# Mutating a nanobody against a DUF2007 domain-containing protein

The target is a DUF2007 domain-containing protein from Bacillota.

Target sequence: MADQEWVELCQVTTEVEKGLIRSALEPYSIEVIFRSFLPSSVYPGLSPIKVFVPRKDLELARRVLAGNKGESGE

Starting nanobody, numbered sequentially along its chain: QVQLVESGGGLVQAGGSLKVSCAASGRTSSISIMAWFRQAPGKEREFVSGITRDGATLYADSVKGRFTISRDNTKNTVSLQMDSLKPEDTAVYYCAALVVNIGGSGGRNVKIYWGQGTQVTVSS

Structure prediction before any mutation:
Amino acid sequence: MADQEWVELCQVTTEVEKGLIRSALEPYSIEVIFRSFLPSSVYPGLSPIKVFVPRKDLELARRVLAGNKGESGE
Amino acid sequence: QVQLVESGGGLVQAGGSLKVSCAASGRTSSISIMAWFRQAPGKEREFVSGITRDGATLYADSVKGRFTISRDNTKNTVSLQMDSLKPEDTAVYYCAALVVNIGGSGGRNVKIYWGQGTQVTVSS
């Protein structure tokens, strides 16, 4: 079994949240893919969308979205 | 958690300018993006402009070159300067804040907070 290169960053529930996440990461050249795993016809309003980034970008993506908690110069 | 209050809307002639502002309060240090959306009658709410924590700016194609987003971190305020306004810019403008909770209990959750909206009307 090959290692997964894409890792889960967070979950969103709306297209607005999807768009904002993609837009926040775009300046850093971080690719983003979205996977929905529950059909909306079965679970209306309960279809979370998983947000994946390449493993190499996970730590940077977390810093971009949550900010640094350490000293300057991250 | 986060509260957003828009101001600065109004009536303006086509070709004119208007500035809308959004003041954020509460847990503002957790905001990843502040953004403006707009909704015209009978249409879906659409993205207008956004600004990241690091100051990177984003614009919908329909407003590029006419609108400028800026942020004053000392006042937790985001402003949208709207120039060369057209009747199709008429809408309620909503401020939005994207918060991402990464780490700890509760995990990798994302939440968006919305303001009440401010009306912008562009007359021909």

Every structure and every effect on binding described here comes from calculation, not from experiment.

## Step 1: Ser32Asn

The nanobody's Ser32, in CDR1, rests against the target's Leu65 and hydrogen-bonds to its backbone. With asparagine there, predicted affinity decreases sharply, and the starting design stays. The variant has no reliable modelled pose, but the larger amide may not fit so close to the target's helix.

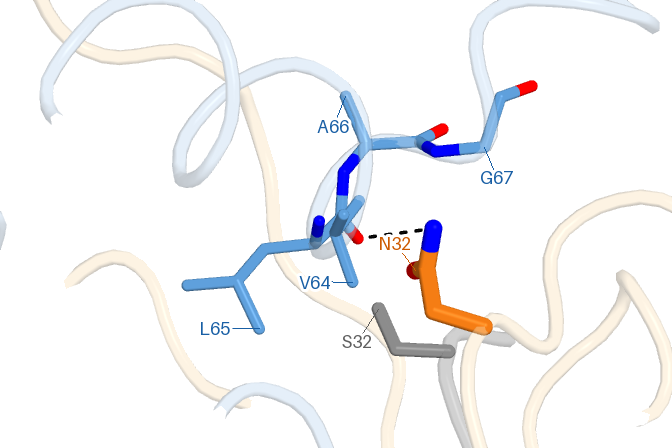
Ser32Asn near target Val64, Leu65, Ala66 and Gly67, with the old side chain gray, the new one orange and target residues blue. Throughout, dashed lines are the polar contacts of just the one model drawn; the text goes by what most predictions agree on, which may be fewer bonds.

## Step 2: Ile33Pro and Ile112Thr

Ile33 in CDR1 touches the target's Leu20 and Ala24, while Ile112 in CDR3 lies against its Glu17. The double mutant ranks lower than the starting design and is dropped. Its placement is uncertain. Proline could distort CDR1 and threonine offers less nonpolar surface, but their effects cannot be separated.

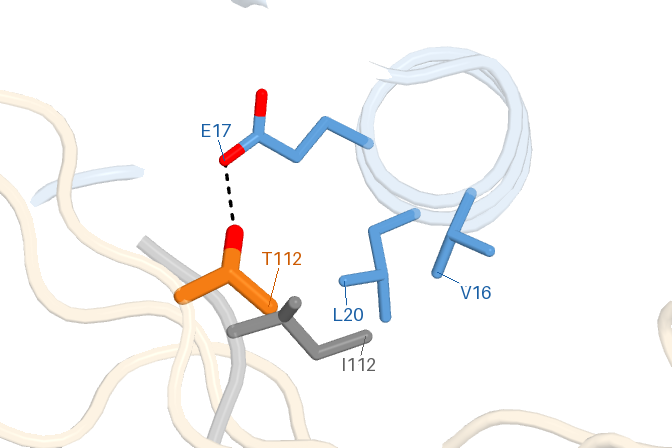
Ile112Thr beside target Val16, Glu17 and Leu20.

## Step 3: Ala56Ile and Leu58Val

Both positions are in CDR2, where Ala56 grazes the target's Pro27 and Leu58 leans on its Ser23. The calculation disfavors the pair, so neither is kept. No dependable pose emerges; isoleucine may crowd the loop, or the shorter valine may fall short of the target.

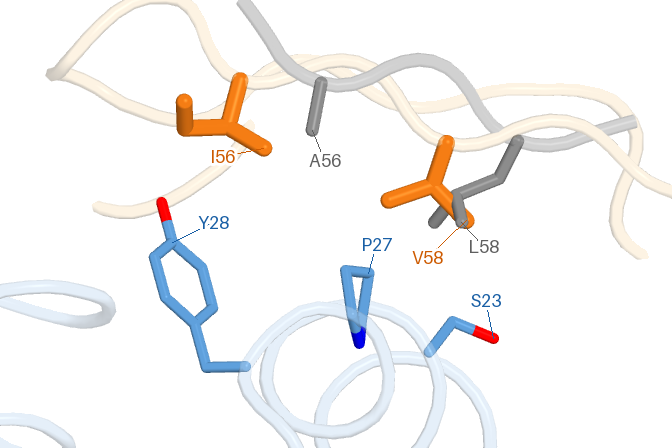
Leu58Val and Ala56Ile with target Ser23, Pro27 and Tyr28.

## Step 4: Ile102Ala and Lys111Tyr

In CDR3, Ile102 packs against the target's Arg62 and Leu65, and Lys111 only brushes its Glu17. This variant scores far below the starting design and is set aside. The model cannot place it with confidence. Trimming isoleucine plausibly costs nonpolar contact, though losing a positive charge near the glutamate could also matter.

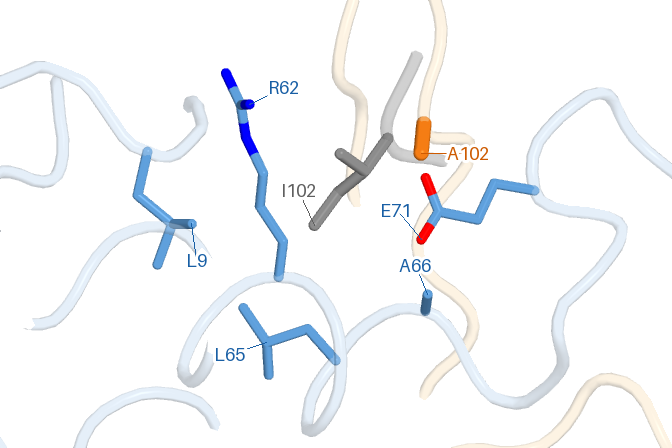
Ile102Ala among target Leu9, Arg62, Leu65, Ala66 and Glu71.

## Step 5: Arg53Val and Leu98Lys

Arg53 in CDR2 contacts the target's Gly67, and Leu98 in CDR3 sits on its Glu17 and Leu20. Together the mutations rank much lower, and the starting design remains. The pose is unresolved. Lysine might pair with Glu17, but it would also bring charge against the hydrophobic Leu20, a possible cost alongside the loss of the arginine.

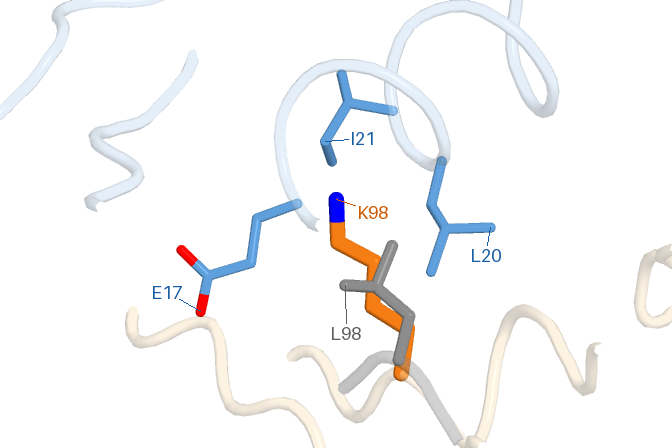
Leu98Lys, overlaid on the earlier design's pose, with target Glu17, Leu20 and Ile21.

## Step 6: Arg53Met and Arg108Tyr

Arg53 again starts against the target's Gly67. Arg108, in CDR3, touches the target's Leu9 and Cys10, makes a backbone-to-backbone hydrogen bond with Gln11, and lies near the like-charged Arg62. Predicted affinity decreases, and both arginines stay. With no trustworthy pose, the cause is unclear; any relief of charge repulsion is evidently not enough.

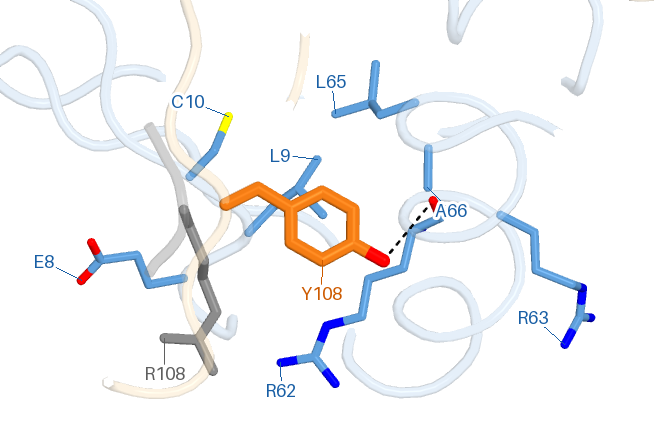
Arg108Tyr near target Leu9, Cys10, Arg62, Leu65 and Ala66.

## Step 7: Leu58Gln

Here the nanobody's Leu58, which lies on the target's Ser23, changes alone. Glutamine scores below leucine and is not retained. The complex is not reliably modelled, but a neutral amide may give up leucine's packing without finding a strong polar partner.

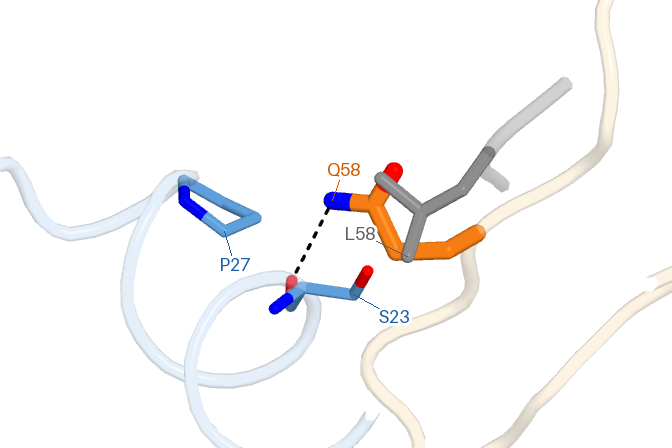
Leu58Gln beside target Ser23 and Pro27.

## Step 8: Arg53Leu and Leu98Asp

These mutations replace the arginine that meets the target's Gly67 and the leucine that covers its Glu17 and Leu20. The result is strongly disfavored by the calculation and is discarded. No convincing pose is found. Aspartate would put a negative charge beside both a glutamate and a hydrophobic side chain, a likely penalty, although Arg53Leu may share the blame.

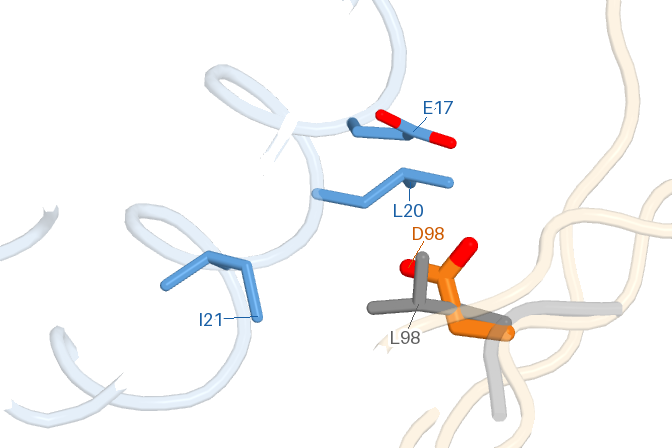
Leu98Asp, overlaid on the earlier design's pose, with target Glu17, Leu20 and Ile21.

## Step 9: Val110Leu

Val110 in CDR3 nestles among the target's Cys10, Val12, Glu17 and Ile21. Leucine brings a large decrease in predicted affinity, so valine stays. The variant's position on the target is uncertain. Since both residues are hydrophobic, shape is the likely issue: the longer leucine may overfill this space.

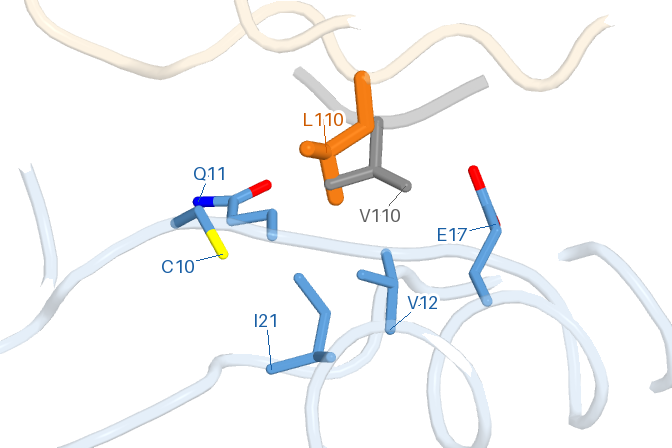
Val110Leu among target Cys10, Gln11, Val12, Glu17 and Ile21.

## Step 10: Leu98Tyr

The nanobody's Leu98, on the target's Glu17 and Leu20, now changes by itself. The variant ranks far lower than the starting design, which is still the best design so far. Again there is no firm pose. Taken with the lysine and aspartate variants, this suggests that the site suits a moderately sized aliphatic side chain, though only tyrosine is tested in isolation.

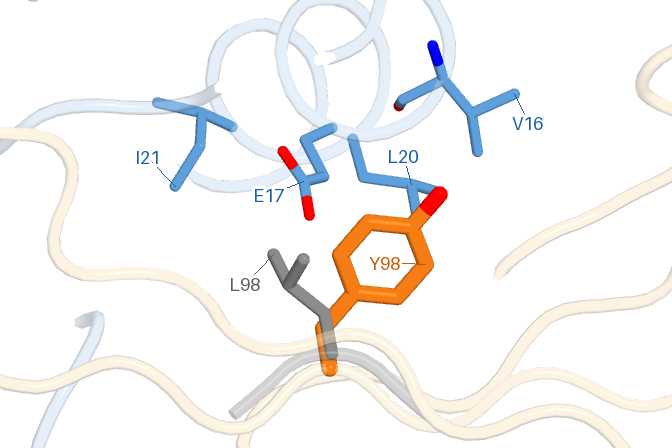
Leu98Tyr, overlaid on the earlier design's pose, with target Val16, Glu17, Leu20 and Ile21.

## Step 11: Ile33Phe

Ile33 in CDR1 lies over the target's Leu20 and Ala24. Phenylalanine is favored by the calculation, and this variant becomes the best design so far.

The ring keeps those contacts and adds the target's Ser23, probably because the small serine and alanine leave room for a broad side chain on the helix. Elsewhere, the nanobody's Thr52 gains a hydrogen bond to the target's Tyr28, Leu58 reaches target Pro27, and Ile102 reaches target Leu9. Arg108 loses its backbone hydrogen bond to target Gln11.

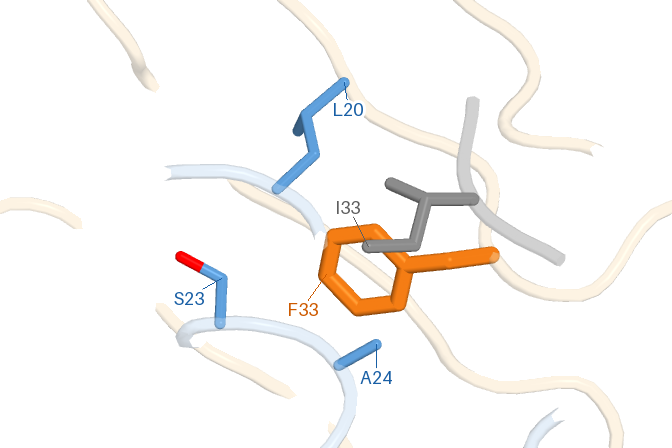
Ile33Phe against target Leu20, Ser23 and Ala24.

## Step 12: Ser32Ala and Leu58Lys

Ser32 touches the target's Leu65 and hydrogen-bonds to its backbone, while Leu58 now rests on the target's Ser23 and Pro27. The pair scores above the best design so far, and both mutations are carried forward.

Ala32 still touches Leu65 without the hydrogen bond, so small size may matter more there than polarity. Lys58 forms a salt bridge with the target's Glu26, which neither valine nor glutamine could make. The nanobody's Thr52 also gains contact with target Ala24, and Arg53 hydrogen-bonds to the backbone of target Val64. The salt bridge is an appealing explanation, but neither mutation is tested alone.

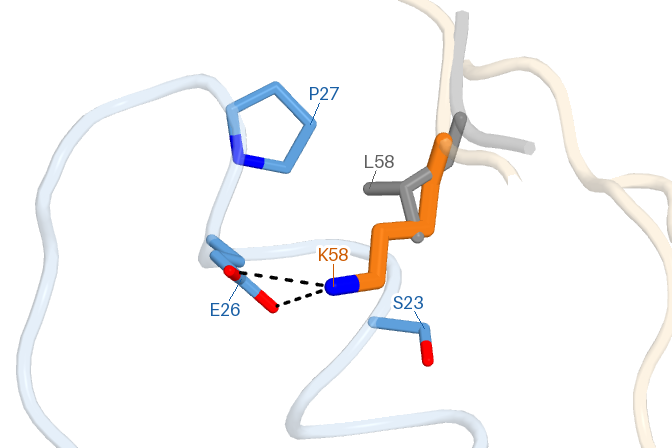
Leu58Lys with target Ser23, Glu26 and Pro27.

## Step 13: Phe33Ile

This mutation restores the original isoleucine where Phe33 covers the target's Leu20, Ser23 and Ala24. It ranks lower, so phenylalanine stays. Isoleucine touches the same residues, but the nanobody's Thr52 loses its packing and hydrogen bond with the target's Tyr28. That bond appeared with the ring and disappears without it, suggesting that Phe33 helps seat CDR2.

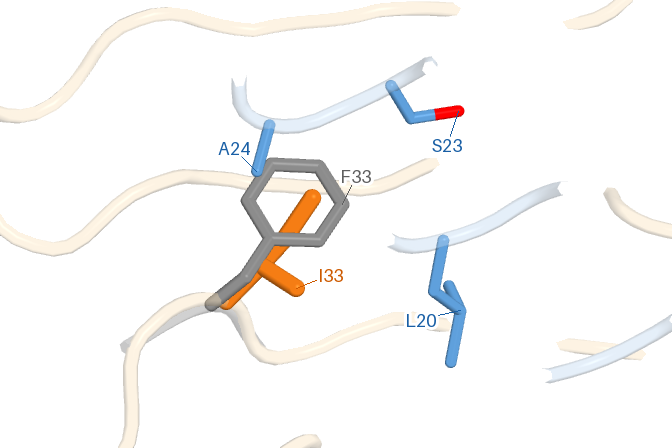
Phe33Ile against target Leu20, Ser23 and Ala24.

## Step 14: Gly106Ser

Gly106 in CDR3 has no persistent contact with the target. Predicted affinity is essentially unchanged with serine, and glycine is retained. Serine finds no steady partner either, as would be expected if this part of the loop faces solvent.

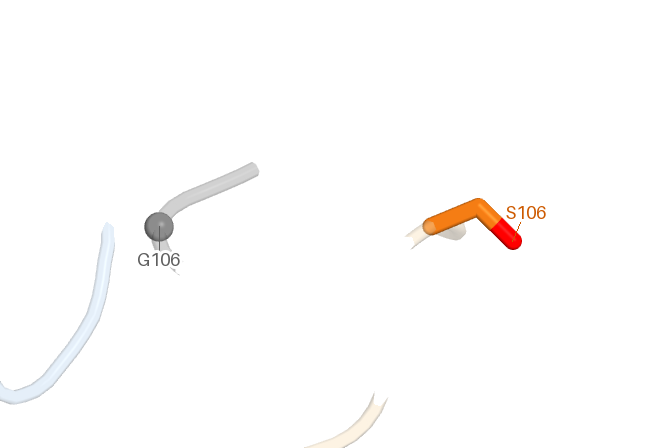
Gly106Ser, with the old nanobody overlaid on the new pose and no target residue close enough to draw.

## Step 15: Asn109Gly

Asn109 in CDR3 lies against the target's Cys10. The glycine variant scores about level with the best design so far and is not adopted. Gly109 just skims the target's Gln11, so the asparagine's contact apparently contributes little.

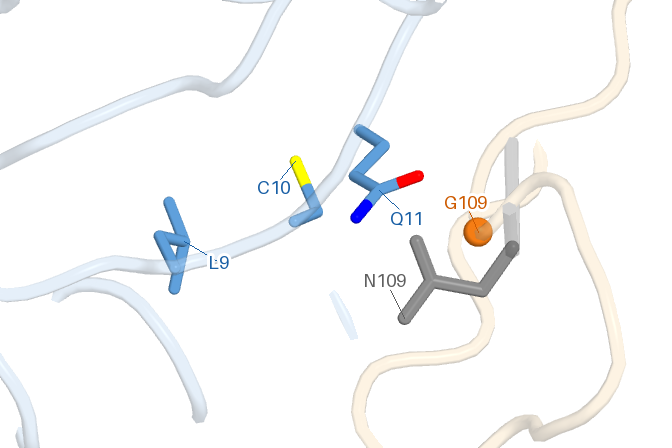
Asn109Gly near target Leu9, Cys10 and Gln11.

## Step 16: Arg108Tyr

In the best design so far, Arg108 has different partners than at the start: it touches and hydrogen-bonds to the target's Thr13 and forms a salt bridge with its Glu17. Tyrosine ranks about the same, and arginine remains.

Tyr108 lies instead against the target's Cys10, Arg62 and Ala66. The nanobody's Val110 picks up target Ile21, while Ile102 loses target Leu9 and Arg62. These gains and losses may cancel. The result hints that Arg53Met caused the decrease in step 6, although the surrounding design has changed since then.

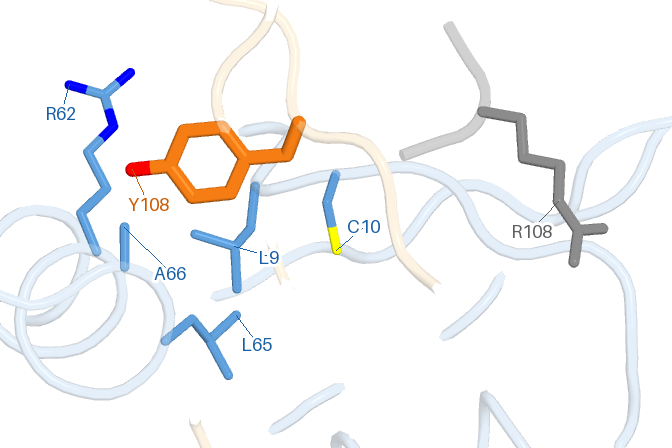
Arg108Tyr, with the old nanobody overlaid on the new pose, near target Leu9, Cys10, Arg62, Leu65 and Ala66.

## Step 17: Gly107Ile

Gly107 in CDR3 makes only glancing contact with the target's Gln11. With isoleucine, predicted affinity increases, giving a new best design so far.

Ile107 packs against the target's Leu9, Cys10 and Leu65, probably covering a hydrophobic patch between strand and helix that glycine cannot fill. The nanobody's Ile102 gives up target Leu9 and Arg62, but Val100 gains target Ala66, and Arg53 gains a hydrogen bond to the backbone of target Leu65.

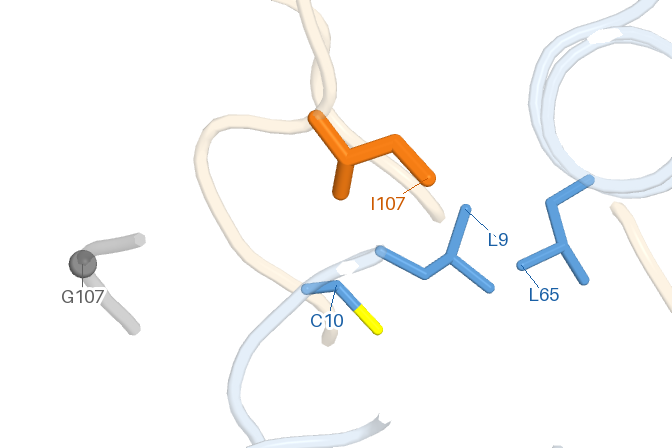
Gly107Ile, with the old nanobody overlaid on the new pose, against target Leu9, Cys10 and Leu65.

## Step 18: Ile112His

Ile112 in CDR3 now contacts the target's Val16, Glu17 and Leu20. The calculation favors histidine, and the mutation is kept.

His112 lies against the target's Thr14, Val16 and Glu17, and hydrogen-bonds to Glu17 through both side chain and backbone. Its ring can pack while reaching the carboxylate, which the shorter threonine of step 2 may not manage. This seems to outweigh some losses: framework Phe37 leaves target Val16, Phe47 leaves target Leu20, and Arg53 loses its bond to the backbone of target Val64. Val110, meanwhile, gains contact with target Cys10.

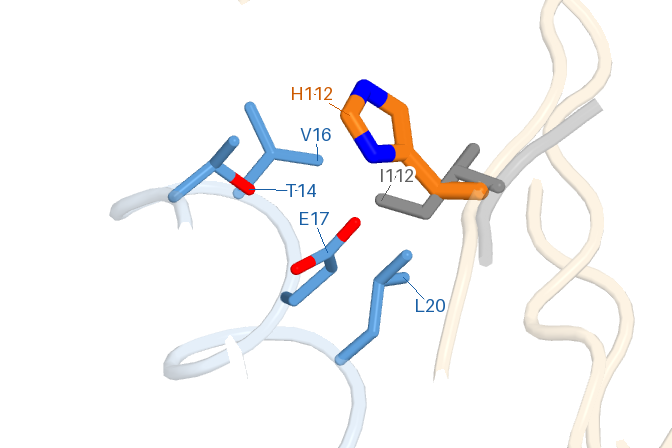
Ile112His with target Thr14, Val16, Glu17 and Leu20.

## The resulting design

The best design overall carries Ser32Ala, Ile33Phe, Leu58Lys, Gly107Ile and Ile112His. It ranks far higher than the starting design, and its interface is predicted with confidence.

Final sequence: QVQLVESGGGLVQAGGSLKVSCAASGRTSSIAFMAWFRQAPGKEREFVSGITRDGATKYADSVKGRFTISRDNTKNTVSLQMDSLKPEDTAVYYCAALVVNIGGSGIRNVKHYWGQGTQVTVSS

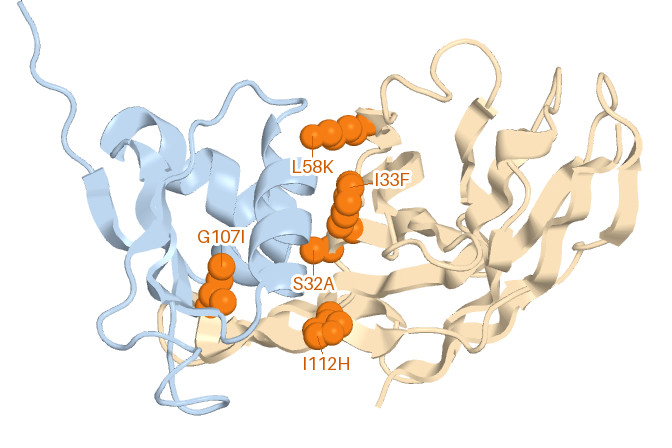
The whole final complex, with the target pale blue, the nanobody pale orange and side chains that differ from the start as orange spheres.

## What this target wants from a binder

The predictions favor closely fitted nonpolar side chains at the center of the interface. On the target helix that carries Leu20, Ile21, Ser23 and Ala24, they prefer an aromatic ring at nanobody position 33 and leucine at 98, with framework Phe37, Phe47 and Trp114 alongside. Ile107 and Val110 cover the target strand from Leu9 to Val12. Around the target's Leu65 and Ala66, the favored design uses a small residue at 32 and aliphatic ones at 100, 102 and 107.

Around this core, the predictions favor polar groups with specific partners: His112 with target Glu17, Lys58 with target Glu26, Thr52 with target Tyr28, and Arg53 with the backbone of target Leu65. Support for Lys58 and Arg53 is less direct, because lysine arrives in a pair and the arginine is only ever replaced in pairs.

The calculation disfavors extra bulk at nanobody positions 32, 98 and 110, and glutamine at 58. Charge at 98, proline at 33 and alanine at 102 also look risky, though each is seen only with a second mutation. The single substitutions tried at 106, 108 and 109 make little predicted difference.